The target is the calcium/calmodulin dependent protein kinase II association domain from Chthonomadales.

Target sequence: MPLEKEVLDAARFDPAQRELLEITWRLLHAIDTGDAETYAALSSPELSCFEDVCAYRIDGLEFHLDLIRSMAKRLGSAPLRFDMLSPRVQIYGDCGIVTYTRLQTFEQDGMPHWKSYNETRVFVKQNGAWKLVHFHRSPTR

Starting minibinder: DKAEEVLREVLRAYEKFKDTPYADEFVVALLRSLEFFKRKGRIDPSAYRKIVKELKKEFRKNR

The two are predicted to dock like this:
């Protein structure tokens, strides 16, 4: 599902940049909906990351697929959505870097609550397709 | 009073980001989230309208 028009404003982003924003959106949407198949298709098996709740780098895609499957069970039908704020895309040949502030809206005690994270996603183009190879997230203050 | 509790949460979220260069994007995101929760039946329409009005009023004061 494509991003909101203002995030994908053609005047702000060229076609390659928009492609990376669409892929990033699909990754985030897959996380929120428990779609491990889509996440795996868009990621390198050797994906690495820094998560804000882990003391060290996590290596390997399978850890993330397990979390995504677990998310689907935990979430149930509770409302969940996200916004990608202030996105930027930097492309250096076959390397793409997508940065943004992710604003998550979730339900707690029957009410909406918000969490936000500054996130960096690094992609490498492999065989004509962009694959997520690394990400870093940290909470905003 | 659930409507007032939701309003407090909305304004708390807004307060965190109101002084950033991206305050406009945050307000749009907050409005989208409120509409989403209304569509999911978590906020009744009259409460939704009141909360939106108050958020927009607060945004105007800070601009």
């Amino acid at each position: 599902m494509p991003l909101e028009k203002e995030v994908l404003d053609a005047a702000r982003f060229d076609p390659a940049q928009r492609e990376l924003l669409e892929i990033t959106w699909r990754l985030l949407h897959a996380i929120d909906t428990g779609d491990a198949e889509t996440y795996a298709a868009l990621s390198s098996p050797e994906l690495s990351c820094f998560e804000d709740v882990c003391a060290y780098r996590i290596d390997g895609l399978e850890f993330h697929l397990d979390l995504i499957r677990s998310m689907a069970k935990r979430l149930g039908s509770a409302p969940l959505r996200f916004d990608m704020l202030s996105p930027r895309v930097q492309i250096y040949g076959d390397c793409g870097i997508v940065t943004y502030t992710r604003l998550q809206t979730f339900e707690q005690d029957g009410m909406p609550h918000w969490k936000s994270y500054n996130e960096t996603r690094v992609f490498v183009k492999q065989n004509g397709a962009w694959k997520l190879v690394h990400f870093h997230r940290s909470p905003t203050r | 009073d659930k409507a007032e509790e939701v309003l407090r949460e909305v304004l708390r979220a807004y307060e965190k980001f109101k002084d950033t260069p991206y305050a406009d994007e945050f307000v749009v995101a907050l409005l989208r989230s409120l509409e989403f929760f209304k569509r999911k039946g978590r906020i009744d329409p009259s409460a939704y309208r009141k909360i939106v009005k108050e958020l927009k009023k607060e945004f105007r004061k800070n601009r």

All structures and binding effects here are computational predictions, and none comes from an experiment.

## Y22→F and F37→T

Q: Can a variant with Y22→F and F37→T out-bind the incumbent, the best design so far, which for now is the starting binder?

A: No, it is predicted to fall short. In the binder's loop, F22 touches target S86 just as tyrosine did. In helix 2, F37 lay against target P79, T105, E107 and P112, and the smaller threonine keeps only P112. That loss is the likelier cause, although the two replacements come together.

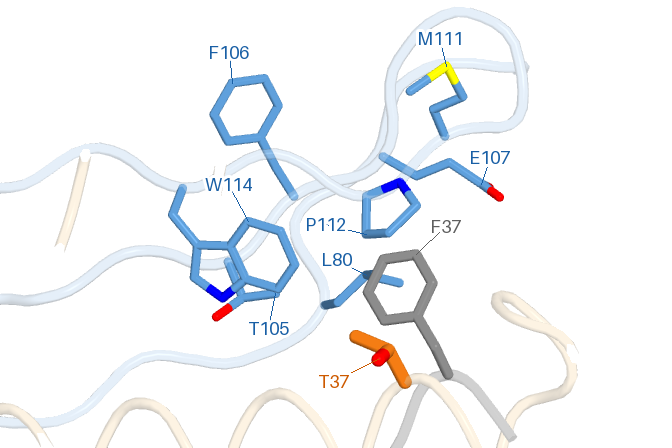
F37→T near target T105, E107 and P112, with the old side chain gray, the new one orange and target residues blue. In every panel, a dashed line is a polar contact in that particular model; some don't hold up in repeat predictions, and the text doesn't count them.

## S33→G

Q: Weaker or stronger: the binder with S33→G?

A: Stronger, by prediction. Serine in helix 2 hydrogen-bonded to target R81, T105 and W114, whereas glycine merely grazes R81 and T105. Binder L34 now reaches target W114, and binder F26 reaches target T101. Removing the side chain may let the helix settle more snugly, outweighing the lost bonds. This variant becomes the incumbent.

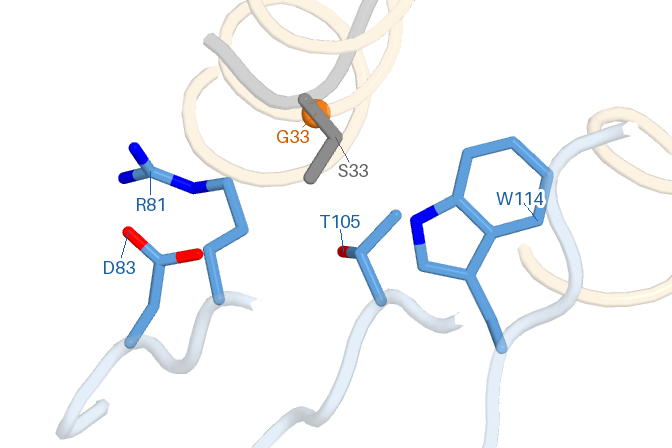
S33→G with target R81, T105 and W114.

## E9→L

Q: True or false: with E9→L, the binder no longer binds as well as the incumbent.

A: True, it is predicted to bind far less well. Glutamate in helix 1 rested against target H113, while leucine meets M111 instead. Binder F37 loses target M111, and binder I43 loses target P112. A polar side chain may suit the histidine better, and leucine may disturb the neighboring packing.

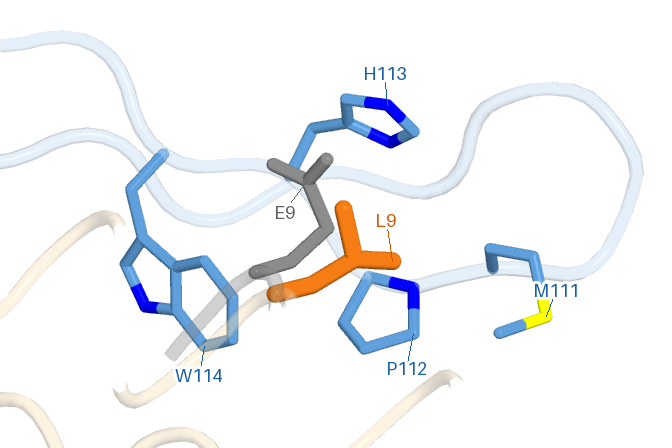
E9→L with target M111, H113 and W114.

## F37→I

Q: How would F37→I change the interaction with the target?

A: It would weaken it greatly, the prediction says. In the incumbent, the ring spans target P79, T105, F106, E107, M111 and P112. Isoleucine lets go of P79, F106 and M111. As with threonine, a shorter, branched side chain seems unable to cover this broad patch, even a hydrophobic one.

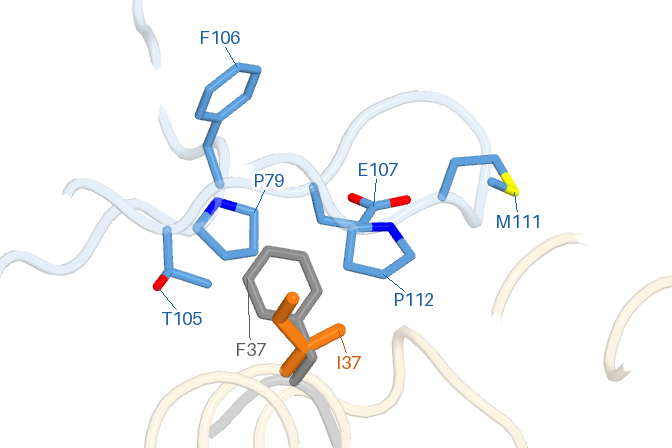
F37→I with target P79, T105, F106, E107, M111 and P112.

## E25→Y

Q: How does E25→Y change binding?

A: It sharply erodes predicted binding. Glutamate in helix 2 lay against target L85 and hydrogen-bonded to the backbone of S86. Tyrosine touches target V7 and S86 but makes no such bond, and binder K16 loses its hydrogen bonds to target T140. Bulk appears a poor substitute for a well-placed polar contact.

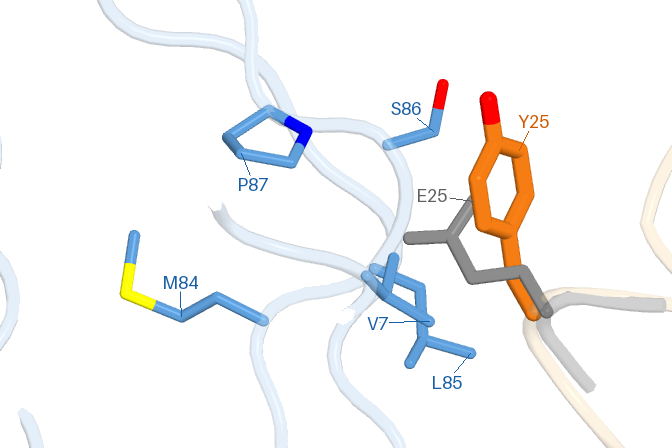
E25→Y with target V7, L85 and S86.

## E25→L

Q: Does E25→L affect how the binder binds the target?

A: It seems to: computed binding weakens greatly. Leucine touches target S86, but its side chain cannot hydrogen-bond, and the contact with target L85 goes too. Binder K16 also parts from target T140. The tyrosine's size, then, was probably not the whole problem.

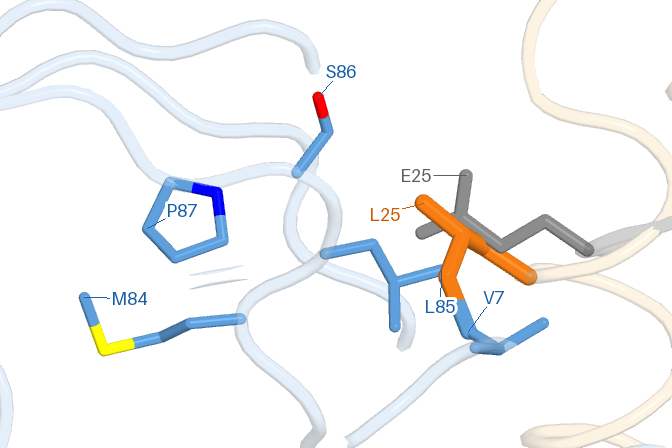
E25→L with target L85 and S86.

## F36→R

Q: Can the F36→R variant out-bind the incumbent?

A: No, its predicted binding falls short. Phenylalanine in helix 2 covered target P79, L80 and R81. Arginine keeps L80 and hydrogen-bonds to its backbone, but gives up P79 and brings a positive charge close to R81. Repulsion and lost packing plausibly cost more than the new bond returns.

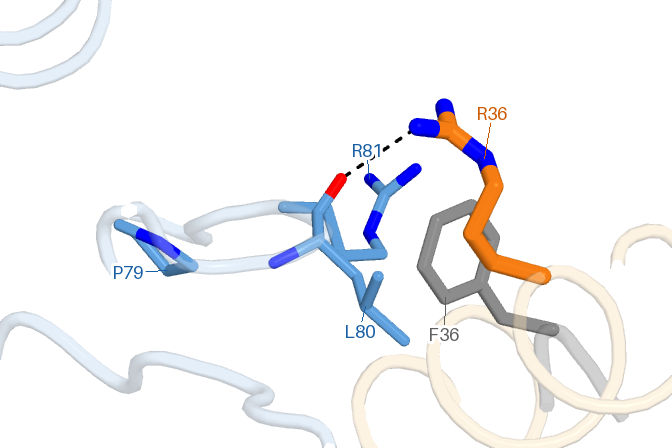
F36→R with target P79, L80 and R81.

## A13→E

Q: Weaker or stronger: the binder with A13→E?

A: Weaker, as modelled. Like alanine, glutamate at this helix 1 position touches target W114, and it adds a hydrogen bond to target S116. Meanwhile, binder V6 and F37 both lose target M111. The cost may lie in that shift, or in crowding a charge against the tryptophan.

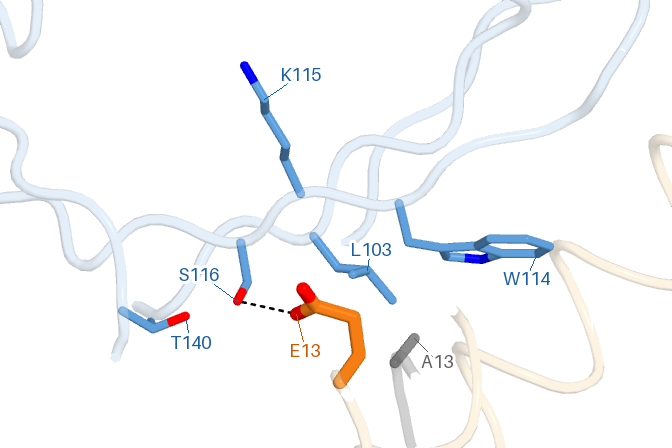
A13→E with target W114 and S116.

## A29→M

Q: True or false: with A29→M, the binder no longer binds as well as the incumbent.

A: True, it is expected to bind less well. Alanine in helix 2 sat against target D83 and L85. Methionine keeps D83 and trades L85 for M84, while binder K16 and F26 lose contacts with target T140 and T101, respectively. The longer side chain may nudge the binder out of position.

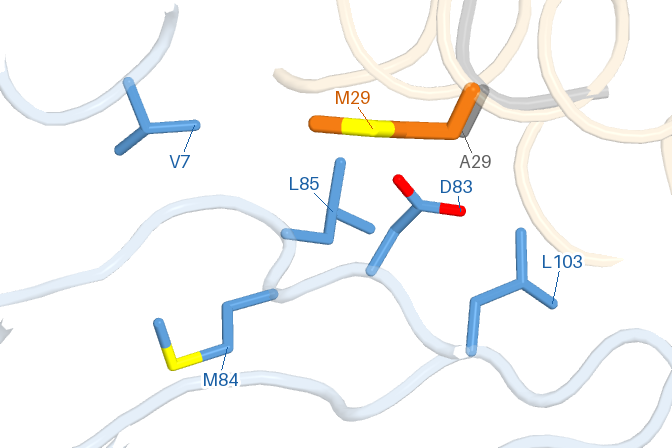
A29→M with target D83, M84 and L85.

## E25→S

Q: How would E25→S change the interaction with the target?

A: It would weaken it, according to the prediction, though the drop is milder than with tyrosine or leucine. Serine is polar but apparently too short: it only brushes target L85 and misses the S86 backbone. All three replacements lose that hydrogen bond, suggesting that both glutamate's reach and its carboxylate matter.

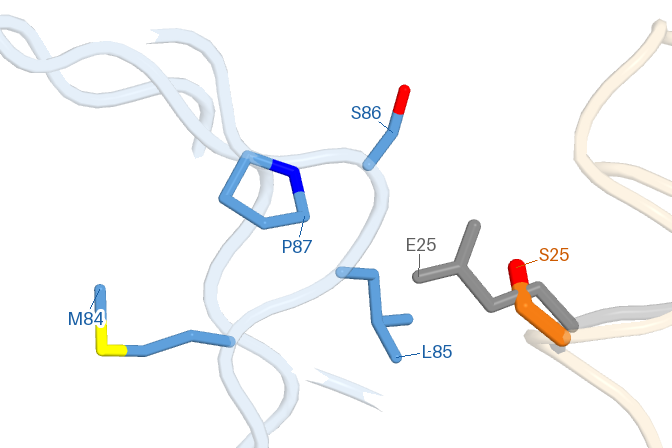
E25→S with target L85 and S86.

## R32→I

Q: Briefly, what does R32→I do to binding?

A: It erodes predicted binding severely. In the incumbent, this helix 2 arginine leans on target L3 and forms a salt bridge with target E6. Isoleucine does neither and scarcely reaches target R81. Losing the long, positive side chain is the natural explanation.

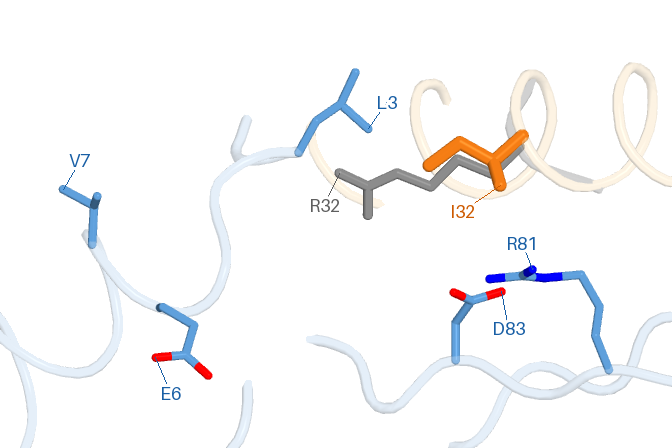
R32→I with target L3, E6 and R81.

## E5→D and Y22→W

Q: Do E5→D and Y22→W together affect how the binder binds?

A: They seem to: modelled binding weakens. In helix 1, aspartate retains glutamate's contact with target M111. Tryptophan adds target L85 and T101 to the S86 contact that tyrosine made, yet binder K16 loses its hold on target T140. The large ring may displace its neighbors, but neither replacement can be blamed alone.

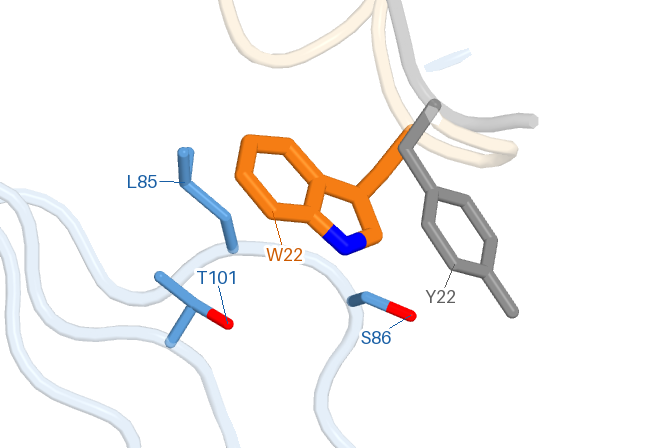
Y22→W with target L85, S86 and T101.

## V6→A and F26→V

Q: Can the variant with V6→A and F26→V out-bind the incumbent?

A: No, the prediction is roughly a tie. In helix 1, alanine keeps valine's contact with target P112 but drops M111. In helix 2, F26 pressed on target L85 and T101, while valine only skims L85. Binder F17 picks up target T101 and S116, perhaps compensating. The incumbent stays.

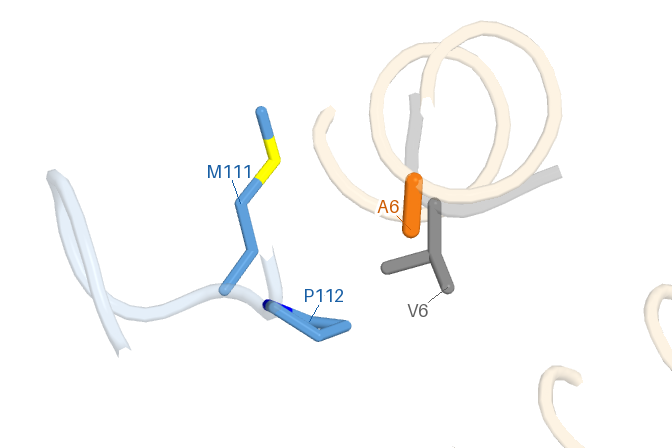
V6→A with target M111 and P112.

## Y22→I

Q: Weaker or stronger: the binder with Y22→I?

A: Stronger, as computed. The loop residue's contact moves from target S86 to T101. Binder F26 shifts from target T101 to L103, binder F17 gains target S116, and binder E9 gains target W114. Tryptophan also reached T101, so the advantage may lie in doing so with a compact side chain. This variant, carrying S33→G and Y22→I, is the new incumbent.

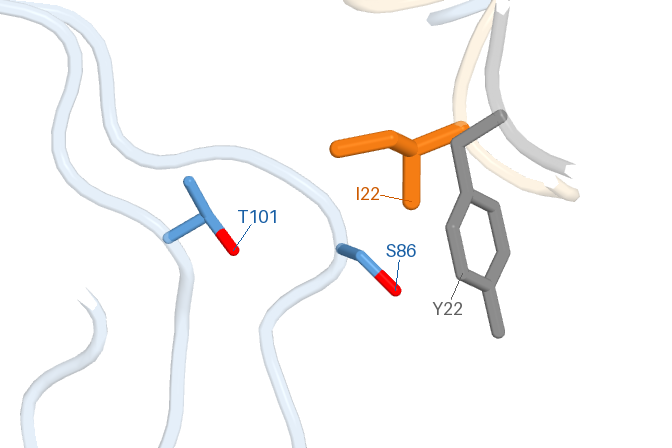
Y22→I with target S86 and T101.

## E9→L alongside I22

Q: True or false: with E9→L, the binder no longer binds as well as this new incumbent.

A: True, predicted binding is weaker. Glutamate here touches target H113 and W114, and leucine abandons both for M111. Once again, binder F37 loses target M111 and binder I43 loses target P112. The repetition supports the idea that leucine upsets the packing around this site.

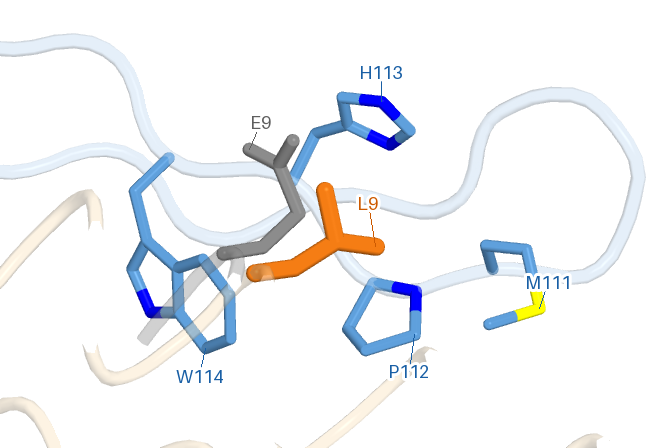
E9→L with target M111, H113 and W114.

## E5→R and F26→V

Q: How would E5→R and F26→V together change the interaction?

A: They would strengthen it, the prediction says. Arginine touches target M111 as glutamate did, with no new salt bridge, though its charge might suit the acidic target loop containing D109. Valine gives up the ring's packing on target L85 and L103, but binder L30 takes up L103 and binder F17 gains target T101. The contacts do not clearly explain the gain, and neither replacement is tested alone. Both are carried forward.

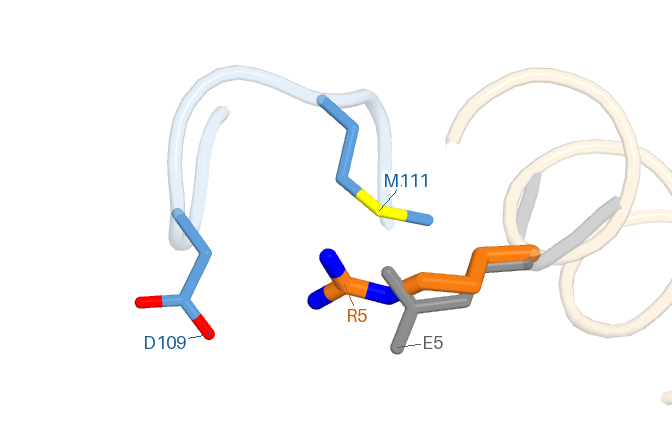
E5→R with target D109 and M111.

## What the target wants from a binder

The best design overall carries E5→R, Y22→I, F26→V and S33→G. It is predicted to bind far better than the starting binder, with a confidently modelled interface.

Final sequence: DKAERVLREVLRAYEKFKDTPIADEVVVALLRGLEFFKRKGRIDPSAYRKIVKELKKEFRKNR

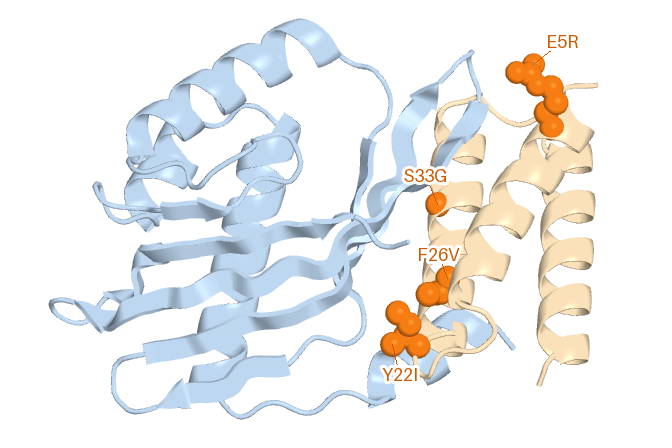
The final complex, with the target pale blue, the binder pale orange and side chains that differ from the start shown as orange spheres.

The predictions favor phenylalanine at binder positions 36 and 37, covering target P79 to R81 and the patch from T105 to P112. Binder V10, A13, L30 and L34 supply nonpolar packing around target W114. Glutamate is favored at binder position 25, for the target's S86 backbone, and at position 9, beside target H113. Arginine is preferred to isoleucine at binder position 32, although its salt bridge is absent from the final model.

Elsewhere, the predictions favor economy in the binder: glycine at 33, alanine at 13 and 29, and isoleucine at 22, with arginine at 5 and valine at 26 supported only as a pair. They argue against shrinking F37, putting a positive charge at 36 beside target R81, enlarging the two alanines, or trading E9, E25 or R32 for hydrophobic side chains.